The starting design was a helical minibinder of 94 residues, modelled against a largely hydrophobic patch on a Pseudomonadota protein of the polyketide cyclase / dehydrase and lipid transport family.

Target: MFKWTHSEEINTEASAEQVWAMWEDAATWPCWDHELEWVELLGAFKTGTLGQMKPKKGPKVIFTLDKVIKDVCFSNYAKLPFTRMTFDHEYISSKKSGSSNNKIRHTVTMFGILSPLFGMIIGSKIRLHLRDAMIEMNRRALTENKTIP

Starting binder: QIEVSEEILEEMKELAEEFKYIVEKIFDDDSSEKAGKKLKRILIAVLELQIEYMEGKNPFRADALREFKEELKESPDNEEEMQKAYEKYEEKIN

Structure prediction before any mutation:
Amino acid sequence: MFKWTHSEEINTEASAEQVWAMWEDAATWPCWDHELEWVELLGAFKTGTLGQMKPKKGPKVIFTLDKVIKDVCFSNYAKLPFTRMTFDHEYISSKKSGSSNNKIRHTVTMFGILSPLFGMIIGSKIRLHLRDAMIEMNRRALTENKTIP
Amino acid sequence: QIEVSEEILEEMKELAEEFKYIVEKIFDDDSSEKAGKKLKRILIAVLELQIEYMEGKNPFRADALREFKEELKESPDNEEEMQKAYEKYEEKIN
């Protein structure tokens, strides 16, 4: 079975709720993921909801949300020609003496016969841009969620 | 510990460039049959490289890839029918 995978992890001062606010507002993903032109979710942010995304380069992709656990994680998966793509998102809480050591992890996985080709065309962009997108998302999570309780 | 020869990597890179163009044009092509023919050719080329890579490493998977390639050659040039050949292959290796 052919597999391509890439994962990035950053430390965060944002709370789980602040990061969740960035993840659940799918229409705003292009604001911090600059490889995306637009995203549309066709329903509530929950397991089974369909969405569409348009990368700046390439055709529209239909995806399905999965494993949605508020303030913890979610996945979205898409069927590409002879390849399945999943994008896993995790907030990892950790307590250490005197400080918070929380992390955000995003993981992209492709399985299938054409995953080597997708790895070369999509995967190379992911390797170049995924970490920077996560850093920008984290920055926005810390600043945009300062609205008054 | 899996290595890929420089020849296989270069051929795969060339296929990836051609595939990138086809993927970008799938929704703009006036003929889905034309897109299906190009997809089949790329699938067969990928399979040939993977068989070459797998030959001395895993004979069972190399044979399964060969069977898939041969069935794919006989499939109609549309993604739905090529997907049926792929499903047979997946059942065999899983």

The binder's first helix lay along the target helix bearing P116, L117, F118, M120 and I121. Its other three helices met the target's loop residues F2, F82, I113 and L114. All structures and outcomes described here were computed predictions, and none came from a laboratory measurement.

The first mutant combined L43F, Q50G and E90Y. In the binder's second helix, L43 had rested on target F82 and L114, and Q50 on target F2; E90, in the fourth, had no lasting contact. Against the starting design, the mutant was predicted to be a much poorer binder. No reliable pose emerged. Crowding by phenylalanine or loosening of the helix by glycine could have been responsible, but the mutations could not be judged separately.

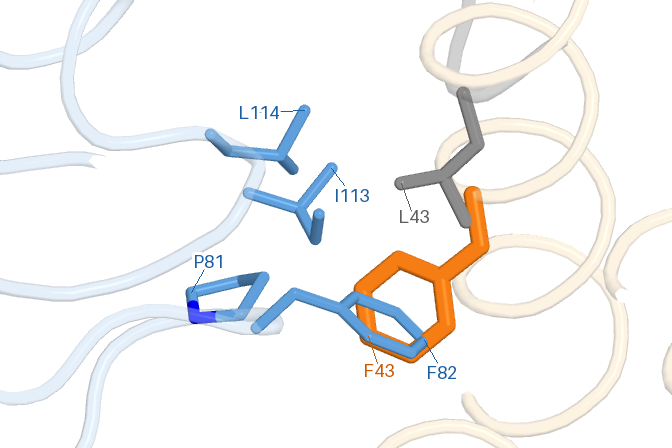
L43F laid onto the earlier pose near target F82 and L114, with the old side chain gray, the new one orange and target residues blue. Each close-up shows one of several predicted models, with close polar atoms joined by dashes; the text counts only contacts that most of the models share.

L47I altered a second-helix leucine that lay against target I113. The predicted effect on binding was a gain, and this mutant became the running best. Isoleucine kept the contact, while binder Y86 acquired a hydrogen bond to the backbone of target I113. Moving the side chain's branch point may have let the loop settle more favorably.

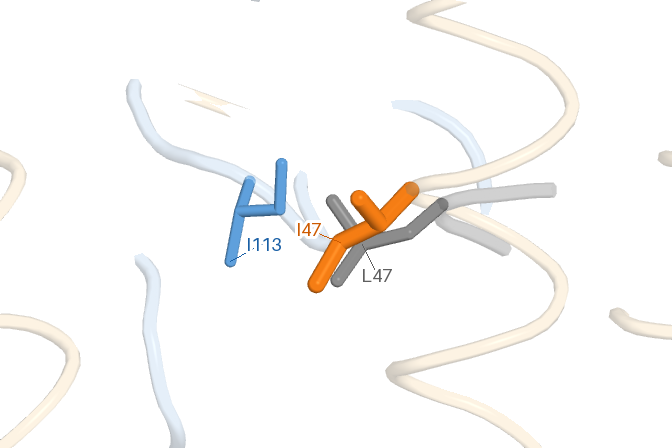
L47I beside target I113.

The next mutant carried K13R, F19I and L65V. In the first helix, K13 had touched target M120, and F19 had spanned target L114, L117, F118 and I121; L65, in the third, had met target F2. The set was predicted to be detrimental to binding. R13 only grazed M120, I19 retained just L117 and F118, and V65 lost F2. Binder L15 and V23 picked up contacts on the target helix, but these apparently did not make up for the smaller hydrophobic side chains.

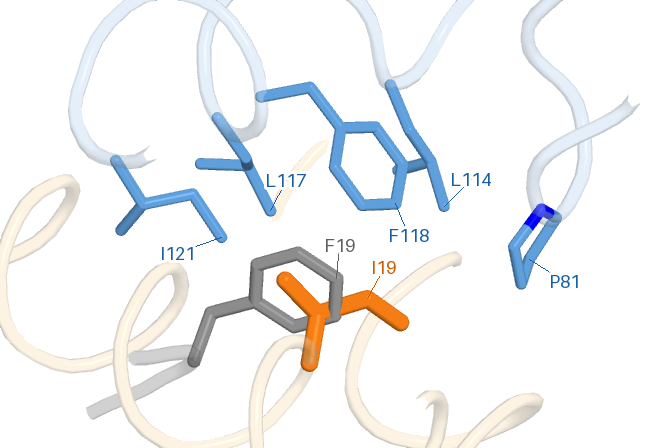
F19I among target L114, L117, F118 and I121.

L9S, I47R and Y89R were tried together. I47 had rested on target I113, whereas L9 and Y89 had only brushed target M120 and F2, respectively. The computed verdict was a severely impaired binder, with no dependable pose. Burying an arginine charge against I113 was a plausible cause, though the other mutations may have contributed.

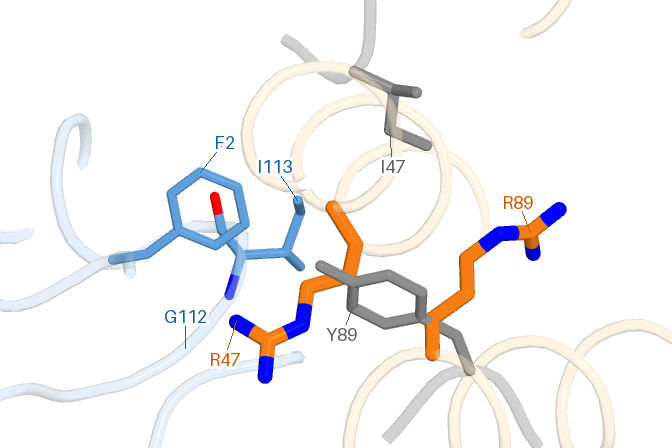
I47R and Y89R laid onto the earlier pose near target F2 and I113.

L43Q changed only the leucine lying against target F82 and L114. Once it was introduced, the predicted interaction weakened sharply, and no convincing pose remained. Glutamine is close to leucine in size, but its amide needs hydrogen-bond partners, which these nonpolar side chains could not supply.

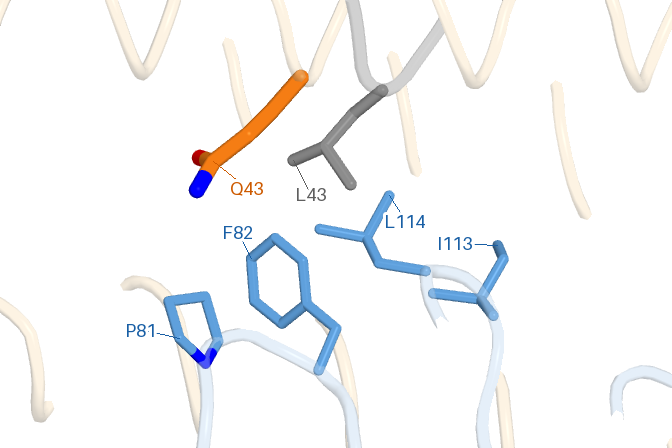
L43Q near target F82 and L114.

Another mutant joined V46I, Q83F and Y86M. V46 had contacted target L114 and L117, and Q83 target F82. Y86, in the fourth helix, had lain against target F82 and I113 and hydrogen-bonded to their backbone. With these mutations in place, the binder was predicted to fall far short of the running best. F83 still met F82, but I46 lost L114, M86 lost I113 and the hydrogen bonding, and binder K20 left target I121. A thinner grip on the target's loops was the likely explanation.

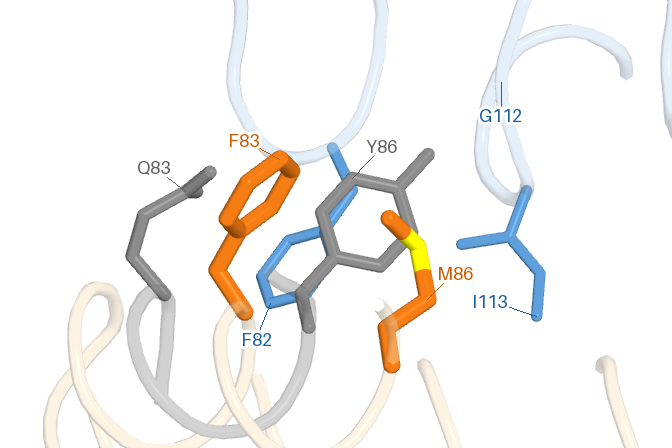
Y86M and Q83F near target F82 and I113.

L43R was then combined with E79L and Y89W. L43 had touched target F82 and L114, E79 had touched F82, and Y89 had skimmed target F2. The mutant was predicted to be a far poorer binder and could not be placed reliably. As with glutamine, a polar group at position 43 probably suited its hydrophobic neighbors badly, although arginine was not tested alone.

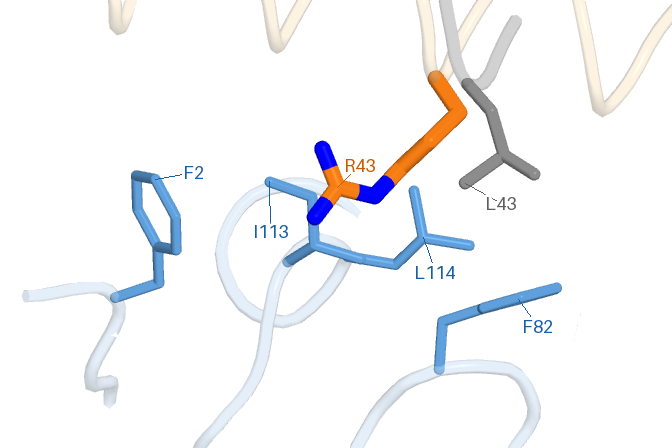
L43R laid onto the earlier pose near target F82 and L114.

Q1N and I2Q altered the binder's N-terminal loop, and K88D its fourth helix. Q1 had grazed target K3 and T5, I2 had rested on target P116, and K88 had no regular partner. The call was a predicted gain in binding, and all three were carried forward. None of the new side chains held a steady contact. Binder I8 and M12 now met target M1, and V46 reached target I113, while I47's contact and Y86's hydrogen bond with I113 lapsed. These exchanges did not clearly explain the gain.

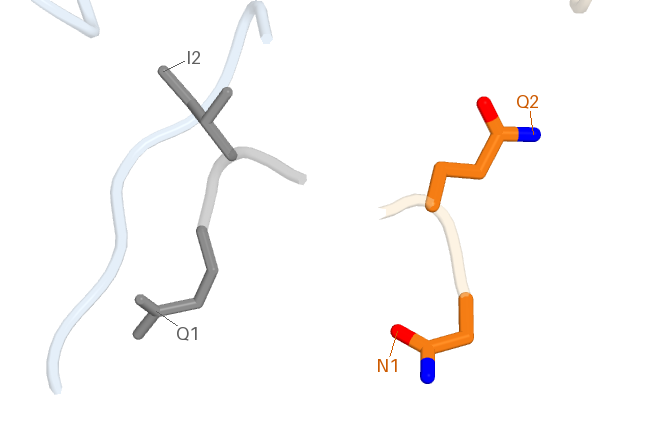
Q1N and I2Q, with the old binder laid onto the new pose.

F19N, L39P and L65G each replaced a hydrophobic helix residue. F19 had covered target L114, L117, F118 and I121, L39 had met target F82, and L65 target F2. The combination was predicted to be highly detrimental to binding. No credible pose was found, probably because nonpolar surface was removed while proline and glycine also destabilized the helices.

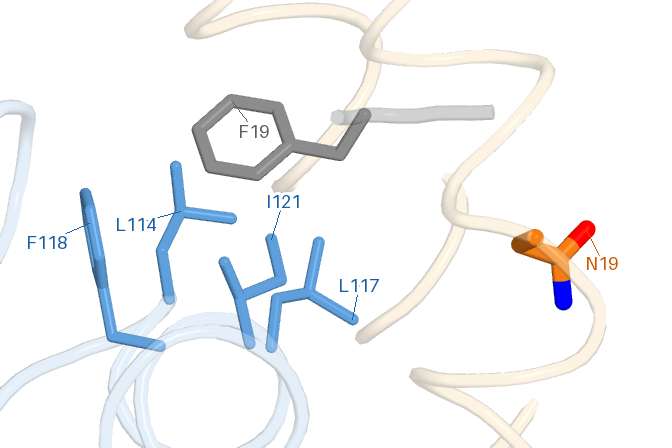
F19N laid onto the earlier pose near target L114, L117, F118 and I121.

The next mutant brought together L15P, M54F and Y89F. L15 had lightly touched target L117, M54 had lain on target F2, and Y89 now rested on target I113. The predicted verdict was a greatly impaired binder. P15 and F54 kept their predecessors' partners, but F89 lost I113. The binder's N-terminus found new contacts, including backbone hydrogen bonds to target M1 and K3, while binder V4, I8 and M12 released M1. Proline may have distorted the first helix.

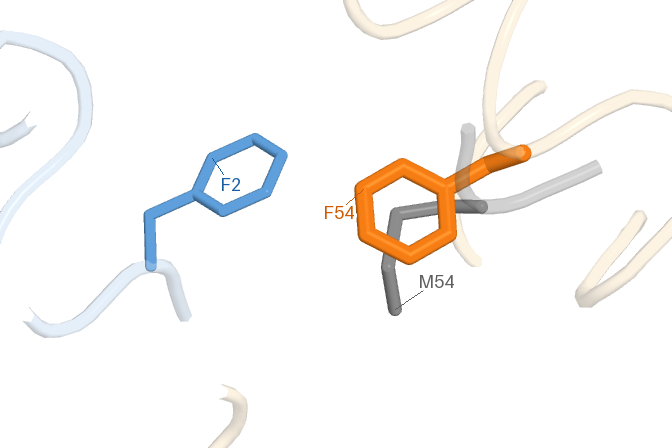
M54F beside target F2.

I42L, E79P and E90R followed. I42 had brushed target L117, E79 had packed against target P81 and F82, and E90 had been marginally in touch with target R84. With their introduction, the modelled interaction weakened greatly. L42 settled on L117, R90 reached target F111, and binder Q83 bonded to the backbone of F82. However, P79 scarcely reached F82, and binder R61 left target F2. A proline in the fourth helix may have cost more than the new contacts returned.

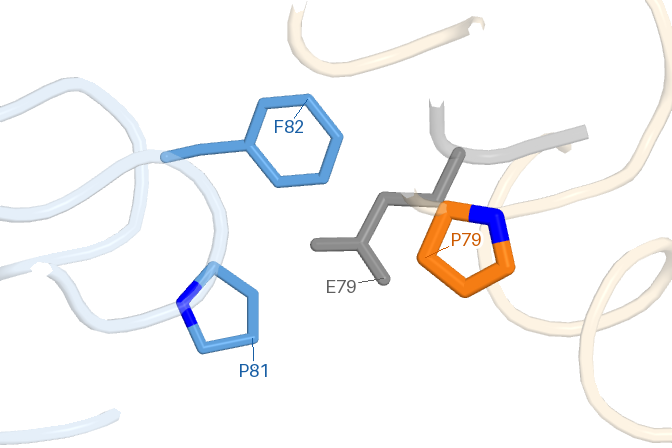
E79P near target P81 and F82.

M54L, R61Q and Y86F came next. M54 and R61 had both leaned on target F2, and Y86 on target F82 and I113. The binder was predicted to underperform the running best. F86 preserved the ring's packing, but neither L54 nor Q61 held F2. Binder I8 and M12 also lost target M1, and Y89 lost I113. Reduced coverage of the target's N-terminus offered a likely reason.

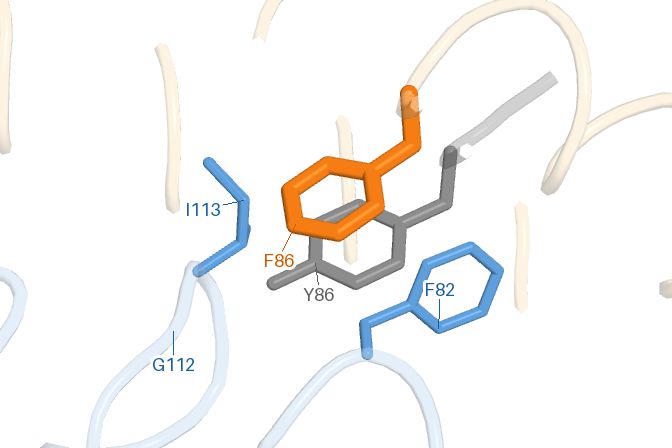
Y86F near target F82 and I113.

Another mutant combined V4F, R61E and Q83F. V4, in the binder's opening loop, had touched target M1; R61 had touched target F2; and Q83 had by now only grazed target F82. The result was predicted to be a better binder and became the running best. F4 lay against target F2 and P116, E61 hydrogen-bonded to the backbone of M1, and F83 packed against F82. Binder N1 bonded to the backbone of target T5, and I47 regained target I113 as V46 released it. Added aromatic packing and hydrogen bonding plausibly helped, though no single mutation could be credited.

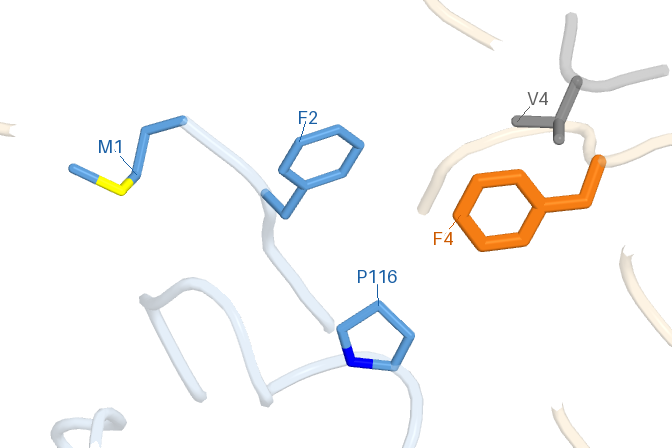
V4F near target M1, F2 and P116.

Q50E, Y86M and E90V were introduced together. Q50 had contacted target F2 and I113, and Y86 target F82 and I113, each now hydrogen-bonding to the I113 backbone; E90 had touched target M1. The predicted change in binding was a large loss. E50 lay against M1 and F2, M86 kept its packing, and V90 had no stable contact. The bonds to I113 disappeared, as did binder N1's bond to target T5. Neither glutamate nor methionine can ordinarily donate a side-chain hydrogen bond, which may explain the loss.

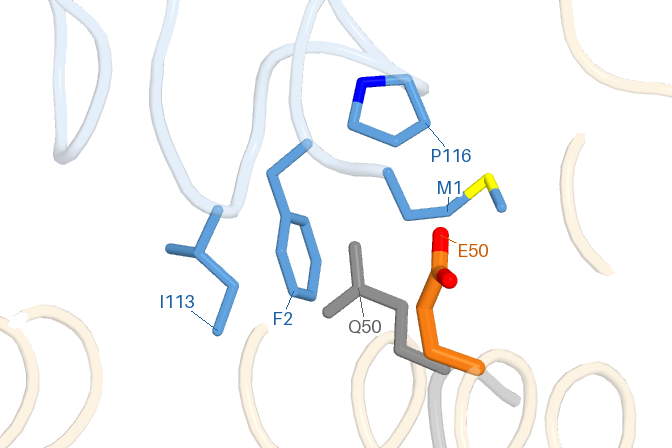
Q50E near target M1, F2 and I113.

L43F was then tested alone, replacing the leucine against target F82 and L114. It was predicted to be strongly detrimental to binding. The ring kept both partners and added target P81, while binder F68 and L72 reached F82. Yet binder A16, F19 and E79 lost target L117, L114 and F82, respectively. The larger side chain probably pushed neighboring parts of the interface out of register.

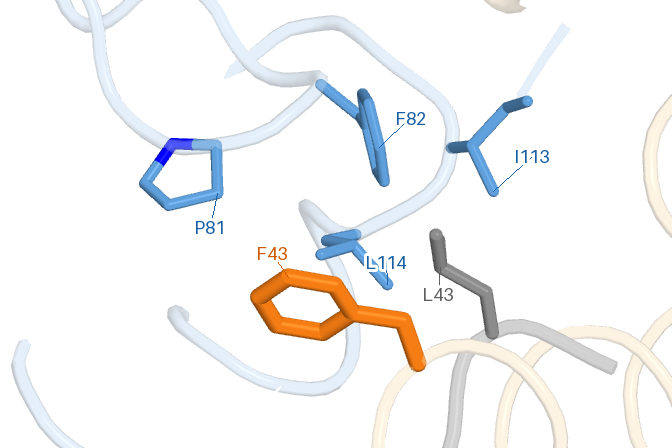
L43F among target P81, F82 and L114.

The best design overall carried L47I, Q1N, I2Q, K88D, V4F, R61E and Q83F. It was predicted to bind far better than the starting design, and its interface was modelled with confidence.

Final binder: NQEFSEEILEEMKELAEEFKYIVEKIFDDDSSEKAGKKLKRILIAVIELQIEYMEGKNPFEADALREFKEELKESPDNEEEMFKAYEDYEEKIN

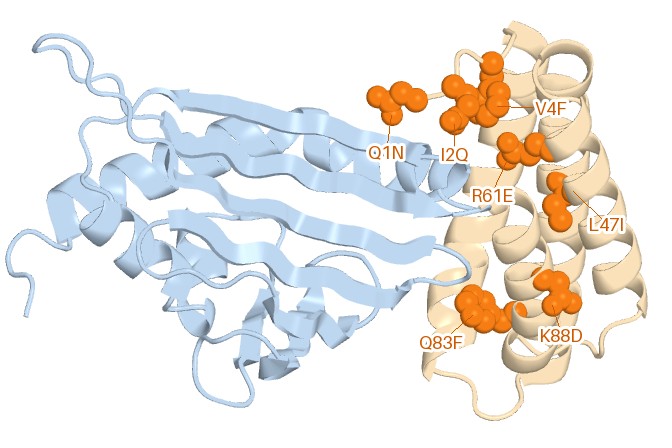
The final complex, with the target pale blue, the binder pale orange and side chains that differ from the start as orange spheres.

For this target, the predictions favored closely fitted hydrophobic side chains supported by hydrogen bonds to exposed backbone. The clearest preference was for leucine at binder position 43, against target F82 and L114, where both a polar and a larger replacement fared badly alone. Isoleucine at 47 was preferred to leucine beside target I113. Evidence from combined mutations supported a broad aromatic ring at 19 against the target helix, and hydrogen-bond donors, Q50 and Y86, for the I113 backbone. It was also consistent with F4 and M54 covering target F2, E61 bonding to target M1, and F83 meeting target F82, although F83 appeared in a losing mutant too. The predictions argued against polar or charged groups at the hydrophobic contacts, extra bulk at 43, and proline or glycine within the binder's helices.